# Mutating an antibody Fv against a DUF1858 domain-containing protein

The surface that this antibody Fv covered on its target, a DUF1858 domain-containing protein, was a loop flanked by helices. The loop offered exposed backbone, a glutamine and a pair of cysteines. On one side lay a largely hydrophobic patch edged by charged residues, and on the other a helix ending in valine and histidine.

Target sequence: MSEKVTKDMTISEVLKKNPKTAEVFMKHGMQCLGCPSAAGETVEQAAMVHGADADKLLEELNKVFENEE

Starting Fv: VH: QVQLVQSGAEVKKPGASVKVSCKASGYGFDDSAFHWVRQAPGQGLEWMGRILPLWDLIKYAPRLQDRVTMTRDTSTSTVYMELSSLRSEDTAVYYCARLLDDPYVTEGVWGQGTTVTVSS VL: DVVMTQSPLSLPVTLGQPASISCKSSQSLLLSNGNNYLNWFQQRPGQSPRRLIYKASNRDSGVPDRFSGSGSGTDFTLKISRVEAEDVGVYYCMQNLANILTFGQGTRLEIK

Backbone model:
Amino acid sequence: MSEKVTKDMTISEVLKKNPKTAEVFMKHGMQCLGCPSAAGETVEQAAMVHGADADKLLEELNKVFENEE
Amino acid sequence: QVQLVQSGAEVKKPGASVKVSCKASGYGFDDSAFHWVRQAPGQGLEWMGRILPLWDLIKYAPRLQDRVTMTRDTSTSTVYMELSSLRSEDTAVYYCARLLDDPYVTEGVWGQGTTVTVSS
Amino acid sequence: DVVMTQSPLSLPVTLGQPASISCKSSQSLLLSNGNNYLNWFQQRPGQSPRRLIYKASNRDSGVPDRFSGSGSGTDFTLKISRVEAEDVGVYYCMQNLANILTFGQGTRLEIK
């Protein structure tokens, strides 16, 4: 059973669940995924700070989990 | 500010391996990726790959992926690049770099370079 | 695979004169966030590269204002308004989309 990524999850929580999500974050212009300033940001907050489309980011993050394992 | 200090020059024979270290001093080791870039004599810059040390996430350049290994040691704030099955064309200066243009952090830091000479 | 193409590859310049270096990418470097992920580096003889410009037009800390970057999408330019003796070296453009780096071939700037 896989959990879907929601806009209220933090970047750290998403990465802990599946580290391969890092490539998705970086495709959306997020380069400092381990920075103290970013550590507690939700997916929605991080999208706002980096000018990314939150809905598209969430869609692509959830696609990583759809590949199952 | 992060400073990157690399291991010293190496002379190797064809077929051997070399492991170059890059020690980060200051803060922010886990914040973002370390890149490895090499430069053969008189040539341009070639990206070899990067490692995100916090999650041990690595991306290799496709041309090198069969011969390069990147690792890290968080306790010493050090990343490593190992290149195996060395050939004469691997003679180059090897650099580590932190290159960020994120809203939270802007960094353009390069190590001093490590000369690796591969000769018979 | 993003291919970065610089021109010219060799650039002899008279002291005090302007210089211009072109960089073209095989794919757009402009993300939907409005940023161009294009960098310019200077490598003086015997030294590590030094970043001059990030996000196409932003000067890095400590870079003289005679250096400027412009362009968007696939076409970018580095300009030096008045070349000084210390500007001798090789200049590289680089793309960093998705934290994957691709360098141009380099432009060797020399004083005539």

Every structure and binding effect described here was predicted by computer, not measured. Binder residues carry the prefix H: (heavy chain) or L: (light chain), and target residues have none. Numbering runs sequentially along each chain rather than following an antibody scheme. A script chose the mutations, and each design was built on and compared with the baseline, the best design up to that point.

## Design 1: H:P103E and L:Y37R

H:Pro103, in CDR-H3, rested against Val49 and His50, while L:Tyr37, in CDR-L1, only grazed Gly29 and Gln31. Compared with the starting Fv, the two mutations produced tighter predicted binding, and this design became the baseline.

H:Glu103 kept the proline's contacts and added a hydrogen bond to His50, and L:Arg37 hydrogen-bonded to the Gly29 backbone. Nearby, L:Ser32 gained a bond to the Gly51 backbone. Adding polar contacts without giving up packing probably explained the gain, although neither mutation could be credited alone.

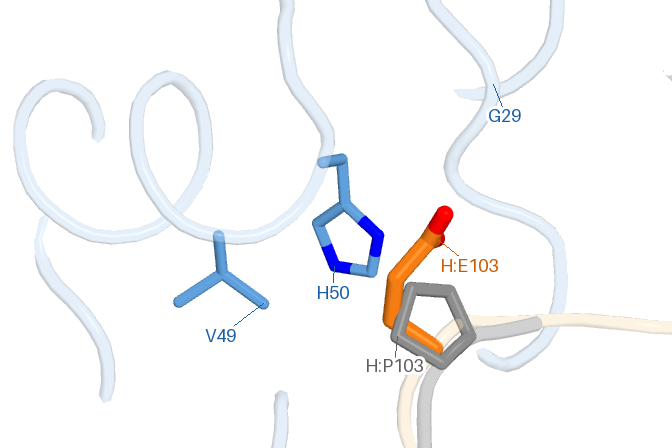
H:P103E is shown with the old side chain in gray, the new one in orange, and target residues Gly29, Val49 and His50 in blue. These views use one predicted model apiece and draw its polar contacts as dashes; the text follows the consensus of the predictions, so the two can differ.

## Design 2: H:L57D and L:L31A

H:Leu57, in CDR-H2, lay against Pro19, and L:Leu31, in CDR-L1, brushed Gly29 and His50. The change was predicted to hurt binding severely, so the baseline stayed.

The complex could not be modelled reliably, leaving no new contacts to inspect. Aspartate may have been costly to strip of water beside a nonpolar proline, and alanine may have given the light-chain loop less support.

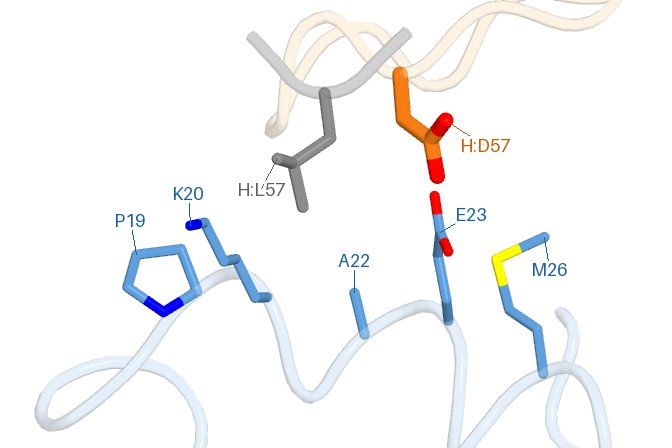
H:L57D is shown near target residues Pro19, Lys20, Ala22 and Glu23.

## Design 3: H:W55M and H:L100Y

H:Trp55, in CDR-H2, covered Leu15, Pro19 and Leu33, and H:Leu100, in CDR-H3, leaned on Gln31. In the prediction, this pair seemed to hurt binding badly, and it was dropped.

No trustworthy arrangement of the two proteins emerged. Methionine offered less surface than tryptophan, while tyrosine may have crowded the target's loop. This design alone could not separate those possibilities.

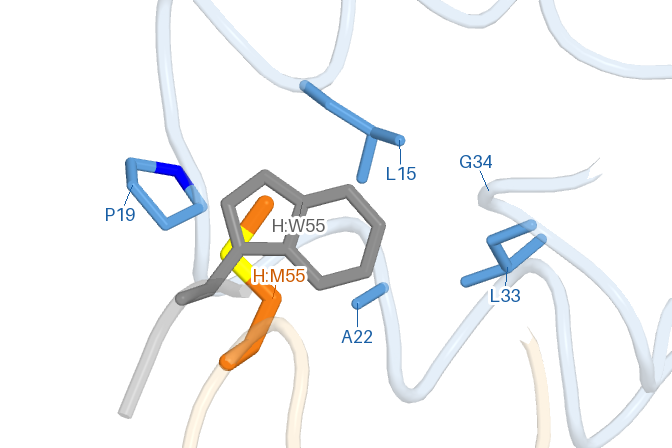
H:W55M is shown with target residues Leu15, Pro19, Ala22 and Leu33.

## Design 4: H:W55V and H:E103I

H:Trp55 spanned Leu15, Pro19 and Leu33, while H:Glu103 touched Val49 and hydrogen-bonded to His50. The variant roughly kept its predicted affinity, and the baseline was unchanged.

H:Val55 reached only Pro19, but H:Leu54 picked up Leu33. H:Ile103 still lay against Val49 and His50, without the hydrogen bond. Neighboring residues apparently compensated, so neither the tryptophan nor that bond was indispensable in this combination. That cast more suspicion on H:L100Y in design 3, without proving it responsible.

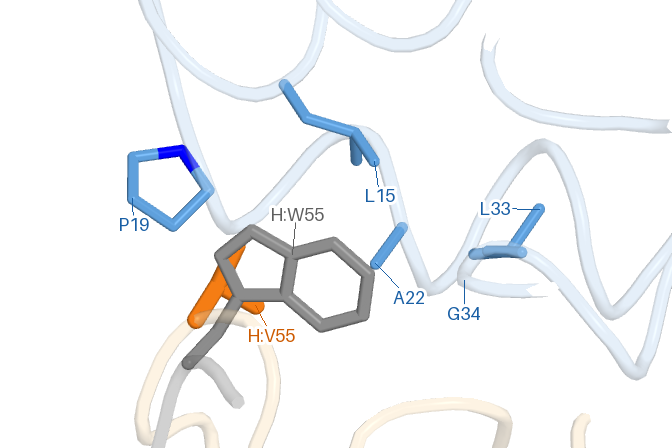
H:W55V is shown with target residues Leu15, Pro19, Ala22 and Leu33.

## Design 5: H:S32Q and H:L57K

H:Ser32, in CDR-H1, sat against Cys32, and H:Leu57 against Pro19. With these mutations, the complex was expected to form far less readily, and neither was kept.

The model gave no dependable placement. Glutamine may have been too long for the serine's space. Both charges at H:57 had now appeared in poor designs, which suggested a preference for a nonpolar residue, though each had come with another mutation.

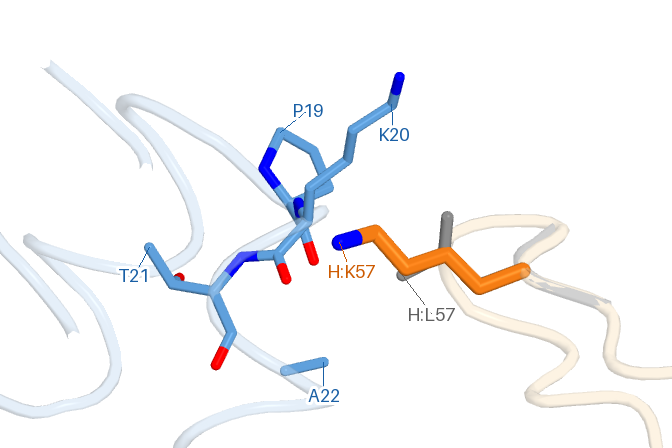
H:L57K, laid onto the earlier design's pose, is shown beside target residues Pro19, Lys20, Thr21 and Ala22.

## Design 6: H:L52M and H:D101R

H:Leu52, in CDR-H2, contacted Met26, and H:Asp101, in CDR-H3, hydrogen-bonded through its backbone to Gln31. Against the baseline, the mutations produced much looser predicted binding and were discarded.

The binding geometry was too uncertain to read. A backbone bond can in principle survive a side-chain swap, but replacing a short acid with a long base may have reshaped CDR-H3. An effect of the more flexible methionine could not be excluded.

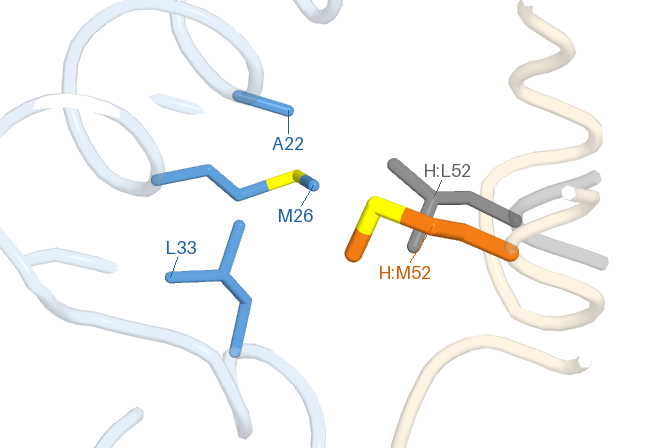
H:L52M is shown with target residues Ala22, Met26 and Leu33.

## Design 7: H:L99M and H:D101P

Both CDR-H3 residues faced Gln31, H:Leu99 with a glancing contact and H:Asp101 with its backbone hydrogen bond. The change hurt modelled binding greatly, and the baseline stood.

No reliable complex was obtained. Proline lacks an amide hydrogen and restricts backbone angles, so it plausibly disturbed the way this loop met Gln31, although the methionine may also have contributed.

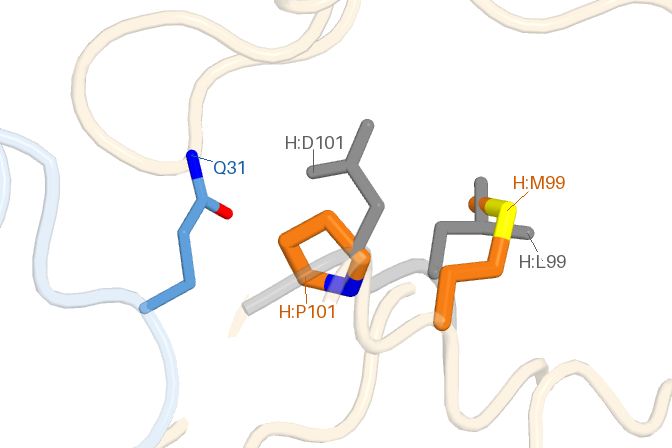
H:D101P and H:L99M are shown beside target residue Gln31.

## Design 8: H:D31A and H:V105Y

H:Asp31, in CDR-H1, touched Gly34 and Cys35 and shared a backbone-to-backbone hydrogen bond with Gly34. H:Val105, in CDR-H3, contacted Cys32. By the computed comparison, the pair seemed to help binding, and both mutations entered the baseline.

H:Ala31 bonded through its backbone to the backbones of Leu33 and Gly34. H:Tyr105 stretched across Cys32 and Cys35 and hydrogen-bonded to the Ser37 backbone, while H:Arg50 gained contact with Met26. The ring probably covered surface that valine could not reach, and alanine may have let the backbones pair more easily.

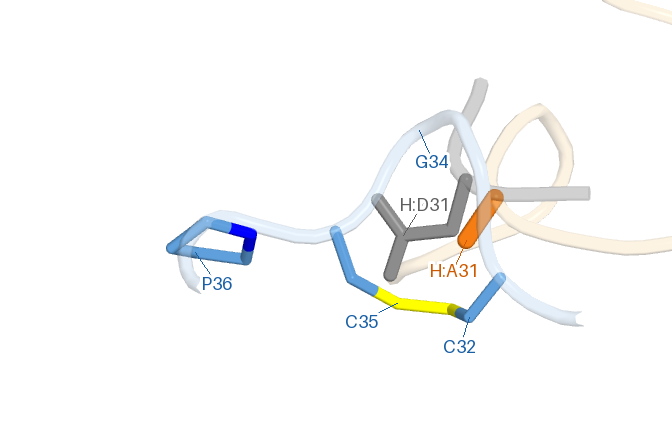
H:D31A is shown with target residues Cys32, Gly34, Cys35 and Pro36.

## Design 9: H:I58P and L:S32N

H:Ile58, in CDR-H2, had no persistent contact with the target, and L:Ser32, in CDR-L1, hydrogen-bonded to the Gly51 backbone. The variant gained predicted affinity and became the baseline.

L:Asn32 settled against Gly51 with a backbone-to-backbone hydrogen bond, and H:Asp101 and H:Asp102 gained bonds to Gln31. H:Pro58 still made no lasting contact, so any contribution from it was presumably indirect, perhaps through stiffening CDR-H2.

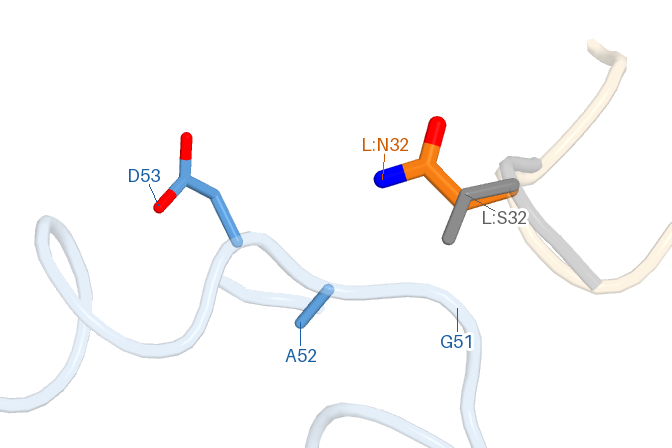
L:S32N is shown with target residues Gly51, Ala52 and Asp53.

## Design 10: H:A31E and L:L97W

H:Ala31 paired with the backbones of Leu33 and Gly34, while L:Leu97, in CDR-L3, skimmed Gly29. With these mutations, the complex was predicted to form less readily, and the baseline was retained.

H:Glu31 touched Gly34 and Cys35 but lost the Leu33 bond, and L:Trp97 hardly reached Lys27. H:Ser32 also came away from Cys32, and H:Arg50 from Met26. The larger side chains may have shifted the fit, at a cost that new light-chain hydrogen bonds did not repay.

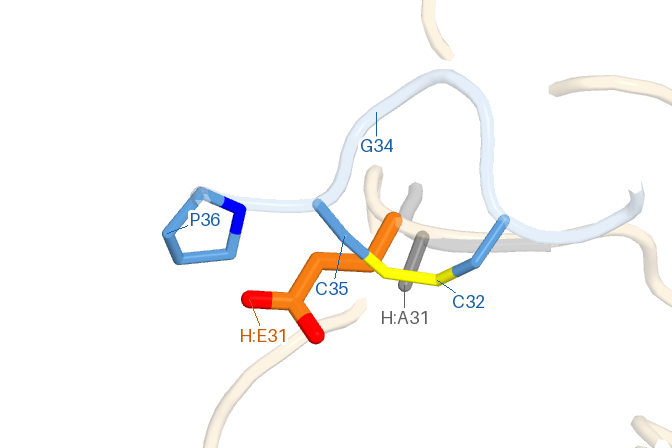
H:A31E is shown with target residues Cys32, Gly34, Cys35 and Pro36.

## Design 11: L:R37S and L:N99Y

L:Arg37 hydrogen-bonded to the Gly29 backbone. L:Asn99, in CDR-L3, rested on Met26 and bonded to the backbones of Met26 and Met30. Relative to the baseline, the mutations produced far looser computed binding and were not carried forward.

The Fv could not be placed with confidence. Serine was probably too short to replace arginine's bond, and tyrosine could hardly reproduce the geometry of a compact amide against the target's backbone.

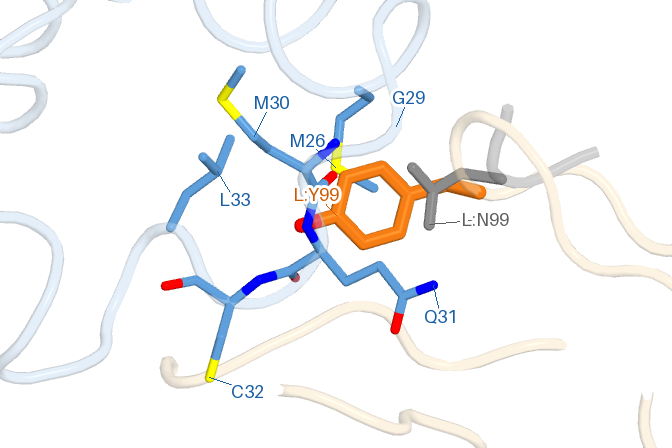
L:N99Y, laid onto the earlier design's pose, is shown near target residues Met26, Gly29, Met30 and Gln31.

## Design 12: H:A31E and L:L31G

H:Ala31 held the Leu33 and Gly34 backbones, and L:Leu31 lightly touched His50 and Gly51. The change was predicted to hurt binding severely and was set aside.

H:Glu31 contacted Gly34, Cys35 and Pro36 but again lost the Leu33 bond, and L:Gly31 made no consistent contact. The salt bridge from H:Arg50 to Glu23 also disappeared. Together with design 2, this suggested that L:Leu31 mattered more than its faint contacts implied, perhaps by shaping CDR-L1.

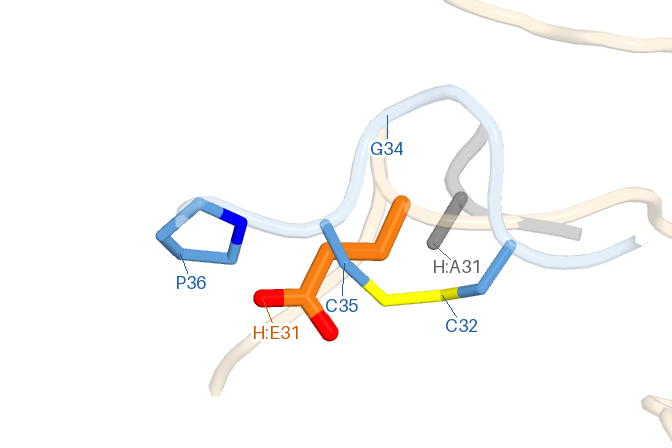
H:A31E is shown beside target residues Cys32, Gly34, Cys35 and Pro36.

## Design 13: H:A31E and L:N96D

H:Ala31 made its backbone bonds to Leu33 and Gly34, while L:Asn96, in CDR-L3, only just reached Gln31. In the model, this pair seemed to hurt binding, and the baseline remained.

Here H:Glu31 kept its backbone bonds, so loss of the Leu33 bond could not explain every result with this glutamate. L:Asp96 hydrogen-bonded to Gln31, but H:Asp101 and H:Asp102 lost bonds to that residue. Another acid near an already acidic CDR-H3 may have disturbed the network.

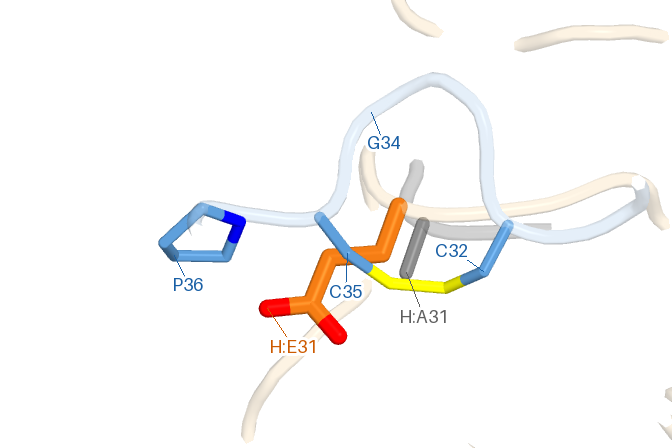
H:A31E is shown near target residues Cys32, Gly34, Cys35 and Pro36.

## Design 14: H:D101T and H:E103H

H:Asp101 bonded to Gln31 through both backbone and side chain, and H:Glu103 lay against Val49 and His50, bonding to the latter. The variant lost much predicted affinity and was not kept.

H:Thr101 retained only the backbone bond. H:His103 touched Val49 and bonded to its backbone but left His50, and H:Tyr104 lost contact with Ser37. CDR-H3 had probably loosened at Gln31 and His50 at once.

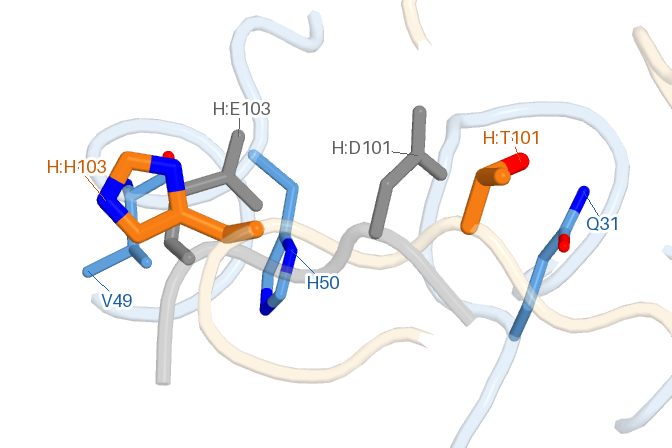
H:E103H and H:D101T are shown with target residues Gln31, Val49 and His50.

## Design 15: H:S32N and H:E103W

H:Ser32 sat against Cys32, and H:Glu103 engaged Val49 and His50. With these mutations, the complex was expected to form much less readily, so the baseline held.

H:Asn32 left Cys32 and merely grazed Gln31, while its neighbor H:Ala31 lost the Leu33 bond. H:Trp103 kept only Val49. As designs 5 and 14 had hinted, H:32 may have had little spare room, and aromatic rings at H:103 seemed unable to stay against His50.

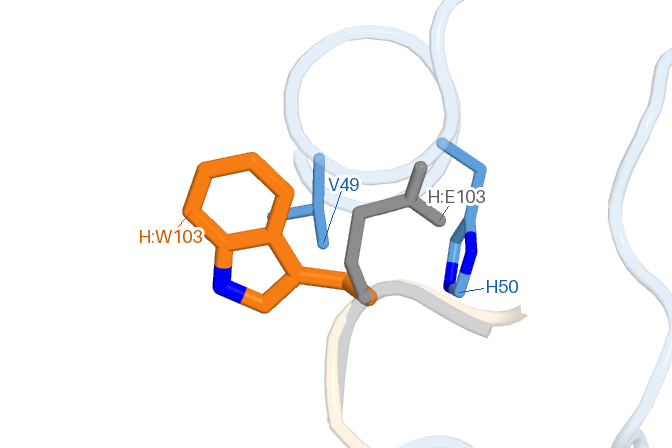
H:E103W is shown with target residues Val49 and His50.

## The resulting Fv

Design 9 was the best overall, with far better predicted binding than the starting Fv and a confidently modelled interface. It carried H:D31A, H:I58P, H:P103E, H:V105Y, L:S32N and L:Y37R.

Final Fv: VH: QVQLVQSGAEVKKPGASVKVSCKASGYGFDASAFHWVRQAPGQGLEWMGRILPLWDLPKYAPRLQDRVTMTRDTSTSTVYMELSSLRSEDTAVYYCARLLDDEYYTEGVWGQGTTVTVSS VL: DVVMTQSPLSLPVTLGQPASISCKSSQSLLLNNGNNRLNWFQQRPGQSPRRLIYKASNRDSGVPDRFSGSGSGTDFTLKISRVEAEDVGVYYCMQNLANILTFGQGTRLEIK

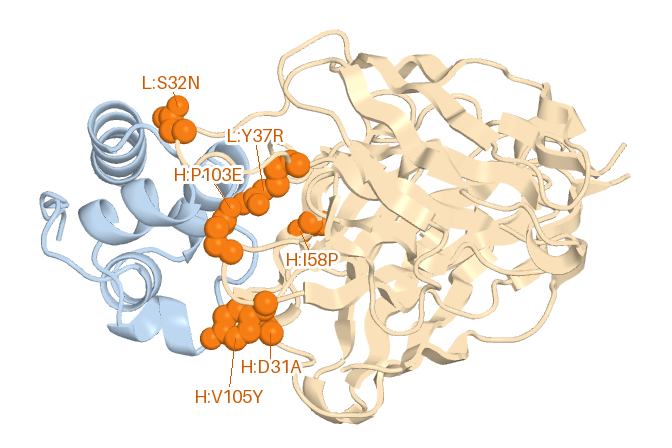
The whole final complex is shown with the target in pale blue, the binder in pale orange, and side chains that differ from the start as orange spheres.

## What this target wanted from a binder

The predictions favored a close, hydrogen-bonded fit along the target's loop from Gly29 to Cys35. Small residues at H:31 and H:32 suited its backbone and Cys32. H:Leu100, H:Asp101 and H:Asp102 surrounded Gln31, and tyrosine at H:105 covered the cysteines. From the light chain, the hydrogen-bond donors L:Arg37 and L:Asn99 reached the backbones of Gly29, Met26 and Met30.

Around Val49 and His50, the models favored glutamate at H:103, with isoleucine apparently tolerated. H:Tyr104 lay alongside and bonded to Glu41, while asparagines at L:32 and L:33 met Gly51. On the opposite flank, nonpolar residues at H:52 and H:55 covered the hydrophobic patch, and H:Arg50 and H:Lys59 formed salt bridges with Glu23.

The predictions disfavored designs with glutamate at H:31, larger residues at H:32, charges at H:57 or aromatic rings at H:100 and H:103. They also disfavored replacing H:Asp101, trimming L:Leu31, or exchanging L:Arg37 and L:Asn99 together. Because mutations always came in pairs, each preference at a single position remained an inference.